Engineer: The target is the minor capsid protein, with this sequence: MDLLERLAASINKVPNLPMKCTLGYLTAADSLSLYPLPGSRVLDEDYAGNQQWQMNYEVGMRTKNQQQANTTLWLVSQALDVLTADDLVSSNGSFEFESLTINGQPSISEQDTQGYSTYQLSFSVIVNTFTGAE

The starting minibinder is: NKHLKKVKMRMSLKRLKSMAKYIMRRRGEKFEDSFSEESIEKNKKVLKEYYAERGFEMEIIVDLN

The predicted pose of the binder on its target:
């Protein structure tokens, strides 16, 4: 399922991002990353074996520039909140987008001794998968 | 006529659209995103036909919020 890759591509279409959003966890330098969270699960399975999934994700930004991080994650949250099924098309038919929910406002985790803070935006995506989707 | 298992499925309008869109794309049909009562019934028919092909007489109950 290529949902993570499609989400990253959508995020990177946001104009005026200060850096590219990469897949994987945050690095030790200034970074903007998209990664899965625990708790992704099947919500429902129908009689034909089709499944409804909740997929949990987070966008994290590590930087010394707190105002830039707050602005960046706000822009990302607005862009994610308006995504449609035509914006998130699987390249291999492995999912069909249903909905996306922002779980809360961007939050600050911790500021380290070097002045870096980590800002986090969590969201969930509901997708449908289909038996015999080959 | 096939003997179909009678089943019920309750779903949101968003889920109905998502599933109908997939089925129609696979059939090479154009999906039109509309909130009309006619569009809802068309999408329900698409799903009912899909499940009938798989042995189910599906009653679809759509939550309109």

Analyst: All the structures and binding effects here come from computation, not from measurement.

Engineer: Assuming the K14G+R54I variant were built, would it beat the starting design at binding the target?

Analyst: Probably not; it is predicted to fall far short. Binder K14, in the first helix, only grazes target E98 and S99, and binder R54, in the second, only grazes target A48. The variant has no reliable placement on the target, which such light contacts hardly explain. Glycine may loosen the helix, or losing positive charge may matter against this acidic surface, but the two substitutions cannot be judged separately.

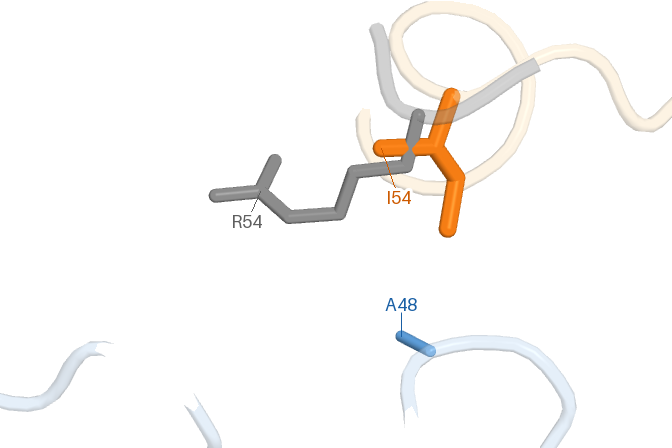
R54I is shown near target A48, with the old side chain gray, the new one orange and the target blue. In every panel, a dashed line is a polar contact in that particular model; only those that persist from model to model count as bonds in the text.

Engineer: Does the S12E+K21E variant represent an improvement in binding?

Analyst: No, a large predicted regression. Binder S12, in the first strand, brushes target E98, while binder K21, in the first helix, lies against target A85 and E96 and forms a salt bridge with D86. With both turned to glutamate, no convincing complex emerges. Repulsion between acidic side chains is a plausible cause, though neither substitution is tested alone.

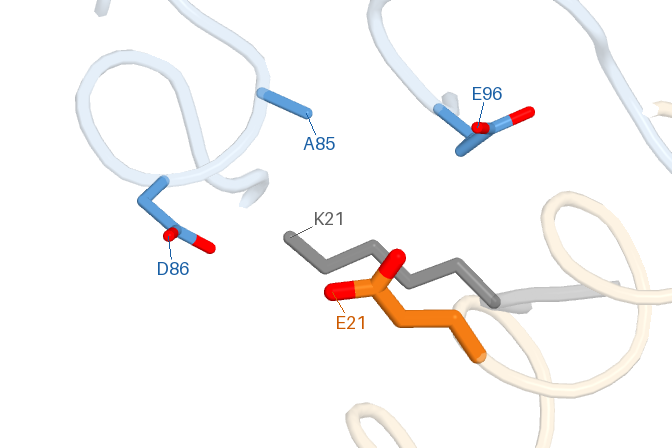
K21E is shown with target A85, D86 and E96.

Engineer: Could you give me your verdict on V7M+M19T: a help, a hindrance, or neither?

Analyst: A severe hindrance, by prediction. Binder V7, in the first strand, rests against target Y47, and binder M19, in the first helix, against target F130. The variant cannot be placed with confidence. Threonine may be too short and polar to replace methionine against an aromatic ring, but the longer side chain at position 7 could also be responsible.

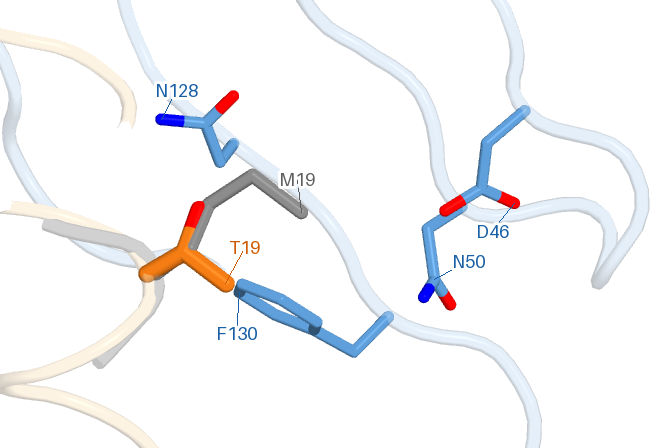
M19T is shown with target D46, N50, N128 and F130.

Engineer: Is Y51T harmful or helpful?

Analyst: Very harmful, the prediction suggests. Binder Y51, in the second helix, hydrogen-bonds to target D46 and sits against D46 and A48. With threonine, no dependable binding arrangement appears. Threonine also has a hydroxyl, but holds it close to the backbone, so it probably supplies neither tyrosine's reach nor its broad ring surface.

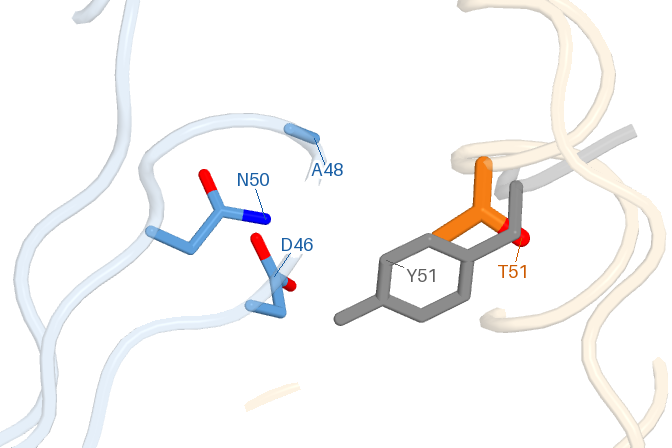
Y51T is shown with target D46, A48 and N50.

Engineer: Can I order R15Y+R54L without worrying about losing binding?

Analyst: No, binding is expected to drop sharply. Binder R15, in the first helix, lies against target D44, Q52 and E98 and makes a salt bridge with D44, whereas binder R54 hardly reaches target A48. The variant's position on the target is uncertain. Losing the better-connected arginine is the likelier cause, although this trial does not isolate it.

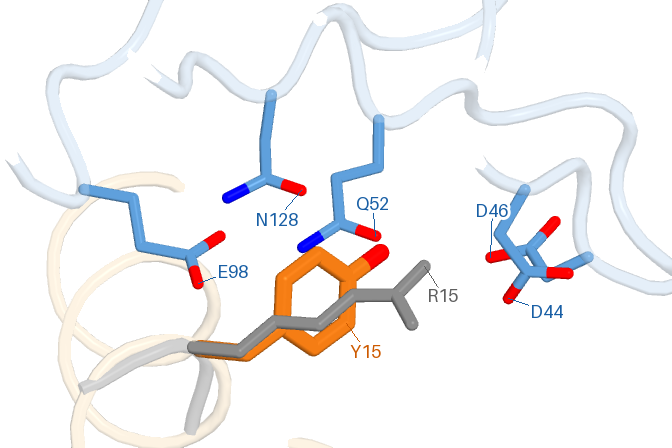
R15Y is shown with target D44, D46, Q52, E98 and N128, with the variant overlaid on the earlier design's pose.

Engineer: Is binding lost with M9Q?

Analyst: No, predicted binding is gained. Binder M9, in the first strand, leans on target D46, while glutamine instead hydrogen-bonds to target D44. An amide can donate a hydrogen bond to a carboxylate, so it probably suits this acidic patch better than a similarly sized hydrophobic side chain. The M9Q variant becomes the parent, the design that further substitutions are made on and compared with.

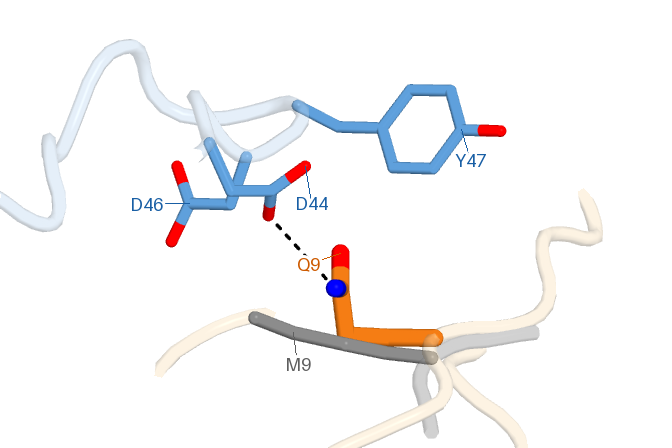
M9Q is shown with target D44, D46 and Y47.

Engineer: If the R26Q variant were built, would it beat the parent?

Analyst: Probably not; they are predicted to be about even. Binder R26, in the first helix, only skims target T131 and G132, and glutamine makes no lasting contact. This arginine seems to contribute little at the edge of the interface. The parent keeps R26.

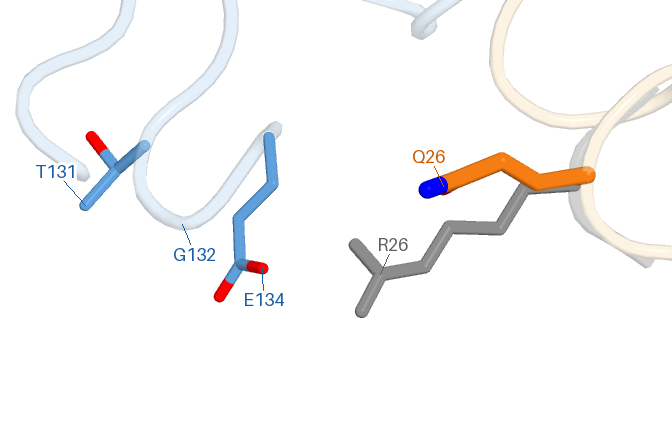
R26Q is shown with target T131, G132 and E134.

Engineer: Does S18L improve binding to the target?

Analyst: No, it is a major regression in modelled binding. Binder S18, in the first helix, hydrogen-bonds to the backbone of target E96 and F97, as well as to N128, and nestles against E98. The leucine variant finds no credible fit. Leucine's side chain cannot make those bonds, and it is probably too bulky for a spot so close to the target's backbone.

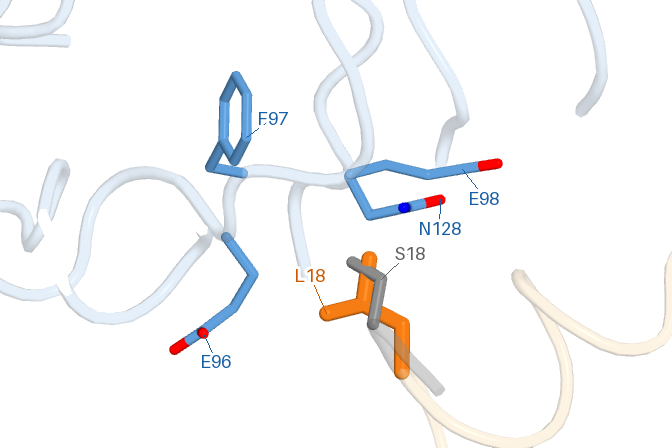
S18L is shown with target E96, F97, E98 and N128.

Engineer: What is your verdict on R15L: a help, a hindrance, or neither?

Analyst: A large predicted hindrance. In the parent, binder R15 has its salt bridge to target D44, its contacts with Q52 and E98, and a hydrogen bond to N128. With leucine, no trustworthy complex forms. Here position 15 changes alone, and the result suggests that hydrophobic bulk cannot replace arginine's charged, hydrogen-bonding tip.

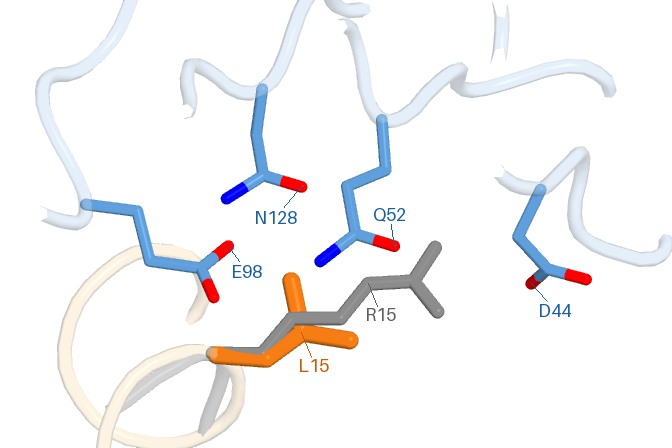
R15L is shown with target D44, Q52, E98 and N128, with the variant superimposed on the parent's pose.

Engineer: And is R15T harmful or helpful?

Analyst: Harmful, apparently, and by a wide computed margin. Threonine replaces the same arginine that reaches target D44, Q52, E98 and N128, and the binder again has no clear seat. A small polar side chain does not rescue the position, which points to a need for length, positive charge or both.

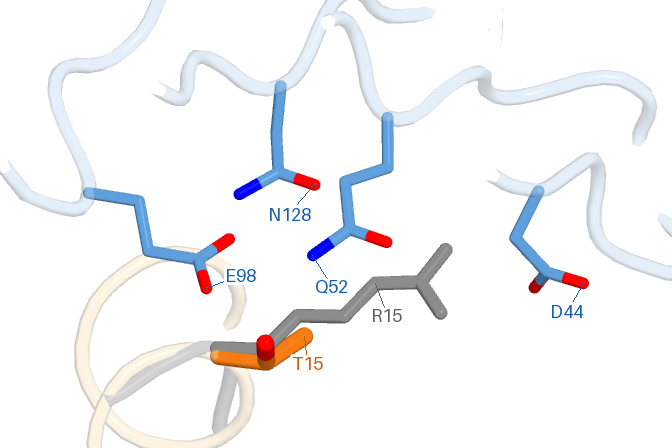
R15T is shown with target D44, Q52, E98 and N128, with the variant superimposed on the parent's pose.

Engineer: Can I order V7R+I23V without risking binding?

Analyst: Yes, binding is predicted to improve. Binder R7 lies against target Y47, as valine does, and position 23, in the first helix, has no persistent target contact with either side chain. Elsewhere, binder R25 gains a hydrogen bond to the backbone of target A85 and close contact with E96, and binder M58 comes to rest on target Y47. Arginine can lie favorably along an aromatic ring and complements an acidic target, but V23 might also shift the binder's own packing. Neither gets sole credit, and both enter the parent.

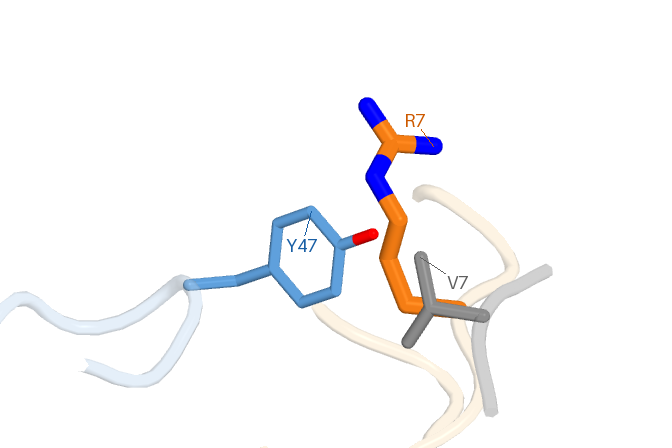
V7R is shown with target Y47.

Engineer: Is binding lost with S18Y?

Analyst: Yes, predicted binding declines steeply. Binder S18 still hydrogen-bonds to target N128 and the backbone of E96 and F97, while the tyrosine variant has no well-defined placement. Tyrosine keeps a hydroxyl, but at the far end of a large ring. Together with the leucine result, this suggests that the site has room only for something small.

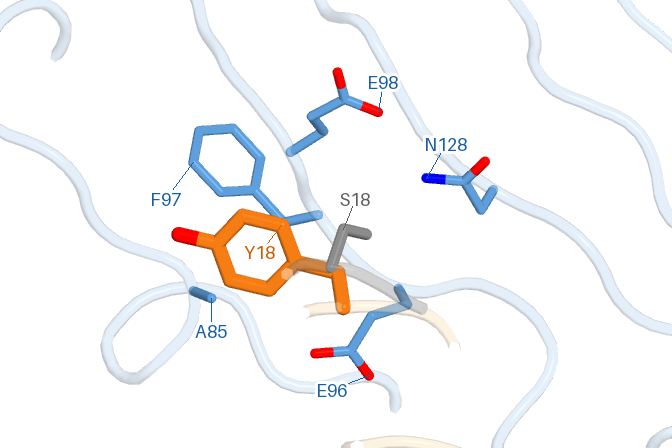
S18Y is shown with target A85, E96, F97, E98 and N128.

Engineer: Assuming the K21R variant were built, would it bind better than the parent?

Analyst: Most likely, yes, according to the prediction. Both side chains lie against target A85 and E96. Lysine forms a salt bridge with target D86, whereas arginine forms one with E96 and hydrogen-bonds to the backbone of F97. Binder R25 meanwhile gives up its bond to the backbone of target A85 and its packing against V89 and E96. Arginine's broad tip can engage a carboxylate and a backbone carbonyl together, which may outweigh those losses. K21R joins the parent.

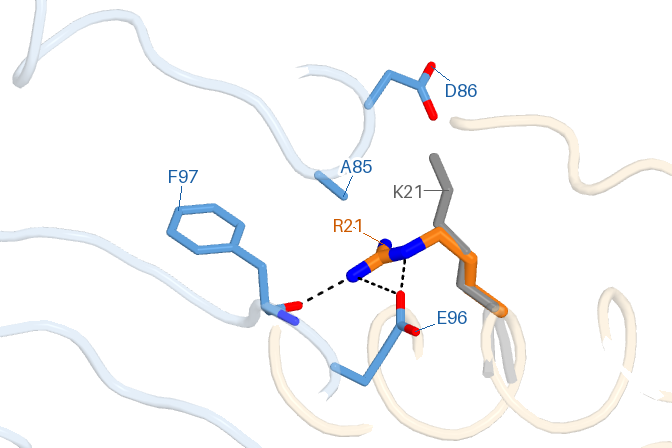
K21R is shown with target A85, D86, E96 and F97.

Engineer: Does the Y51A variant represent an improvement?

Analyst: No, a large computed regression. Alanine keeps none of the tyrosine's contacts with target D46 and A48, and neighboring binder Y50 also loses its hold on target N50. New contacts appear, from binder Q9 to target D46, binder R15 to target N128 and binder Y22 to target G93, but evidently do not compensate. As with threonine, a short side chain seems unable to span the gap.

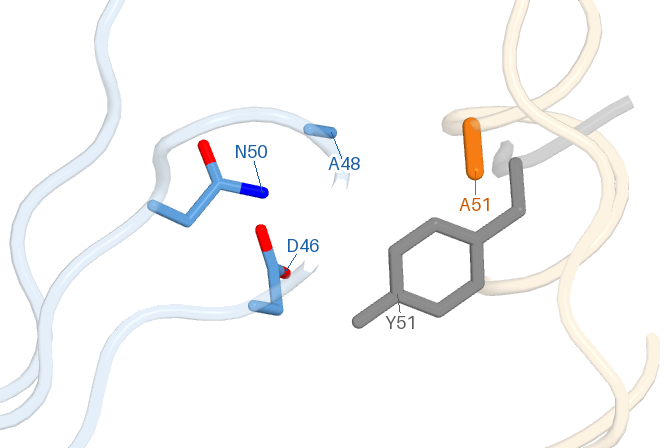
Y51A is shown with target D46, A48 and N50.

Engineer: Would you call R7V+Y50D a help, a hindrance, or neither?

Analyst: A hindrance to predicted binding. Valine at binder position 7 still meets target Y47, but binder M58 no longer does. In the second helix, aspartate loses the hydrogen bond and packing that binder Y50 has with target N50. Binder R54 picks up a hydrogen bond to that asparagine, and binder R15 and R25 gain links to target N128 and E96, respectively. Both substitutions make the binder more negative, which may be unfavorable here, but their shares of the loss are unknown.

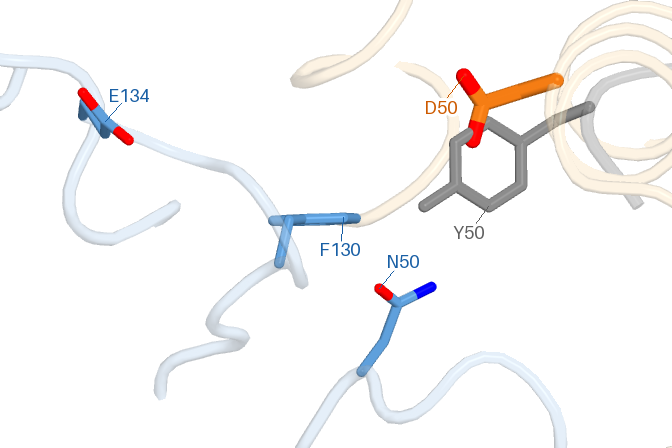
Y50D is shown with target N50, F130 and E134.

Engineer: Is Q9D+M58W harmful or helpful?

Analyst: Strongly harmful, as modelled. Binder Q9 hydrogen-bonds to target D44, whereas aspartate only brushes D46 and Y47. In the second strand, binder M58 rests on target Y47, but tryptophan lies against D46 instead. Binder Y50 also loses its packing against target N50, although binder R15 and R25 gain contacts. An acid near two target aspartates may be repelled, and the bulky ring may disturb the fit; either could account for the result.

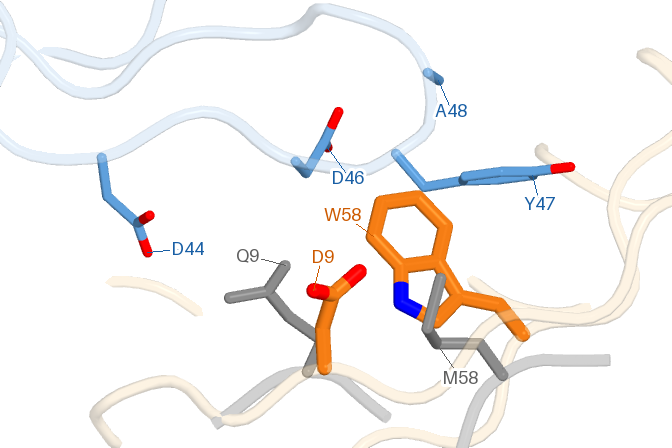
Q9D+M58W is shown with target D44, D46, Y47 and A48.

Engineer: Can I order Y22I without worrying about losing binding?

Analyst: No, expected binding falls a long way. Binder Y22, in the first helix, lies against target E96 and F130, and the isoleucine variant has no reliable bound arrangement. A shorter, branched side chain probably cannot cover the surface that the flat ring does.

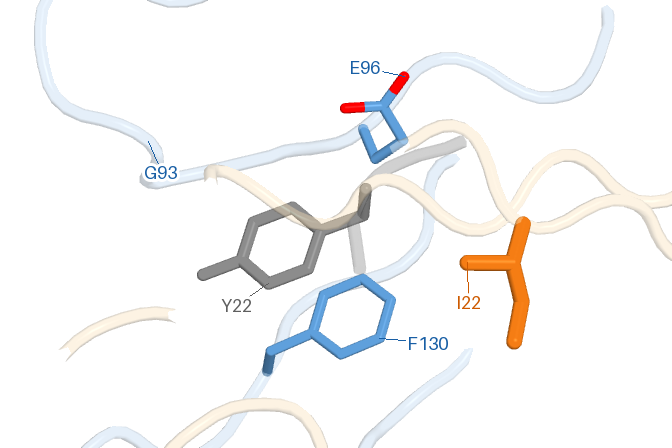
Y22I is shown with target G93, E96 and F130, with the variant overlaid on the parent's pose.

Engineer: Which design comes out best overall?

Analyst: The one carrying V7R+M9Q+K21R+I23V. It is predicted to bind far better than the starting design, and its interface is modelled with confidence. Its sequence is: NKHLKKRKQRMSLKRLKSMARYVMRRRGEKFEDSFSEESIEKNKKVLKEYYAERGFEMEIIVDLN

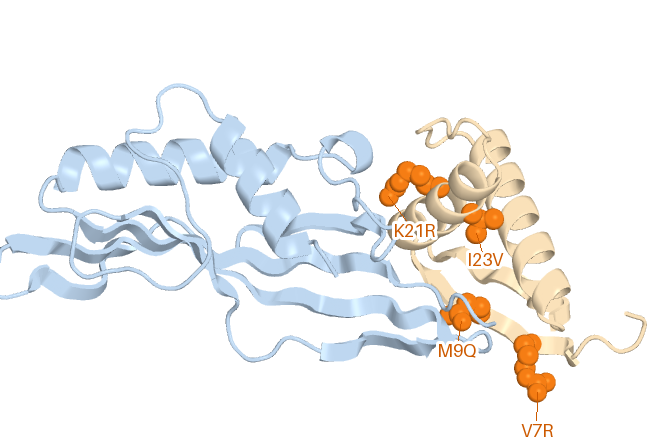
The whole final complex is shown with the target pale blue, the binder pale orange and the side chains that differ from the start as orange spheres.

Engineer: So what does this target want from a binder?

Analyst: The predictions favor positive charges and hydrogen-bond donors facing its acidic residues, supported by aromatic packing. On the binder's first helix, that means arginine at 15 for target D44, a small serine at 18 for the backbone of target E96 and F97, and arginine over lysine at 21 for that same pair. Binder M19 and Y22 cover target F130, and binder R25 pairs with target D86. On the second helix, tyrosine is favored at 51 for target D46 and A48. Binder Y50 meets target N50, though, like M19, it is never changed alone. On the strands, glutamine is favored at 9 for target D44, while binder R7, F56 and M58 gather around target Y47.

The predictions argue against bulk at binder position 18, uncharged replacements at 15, and removing the rings at 22 or 51. They also disfavor adding acidic side chains at the interface, although that evidence comes only from paired substitutions.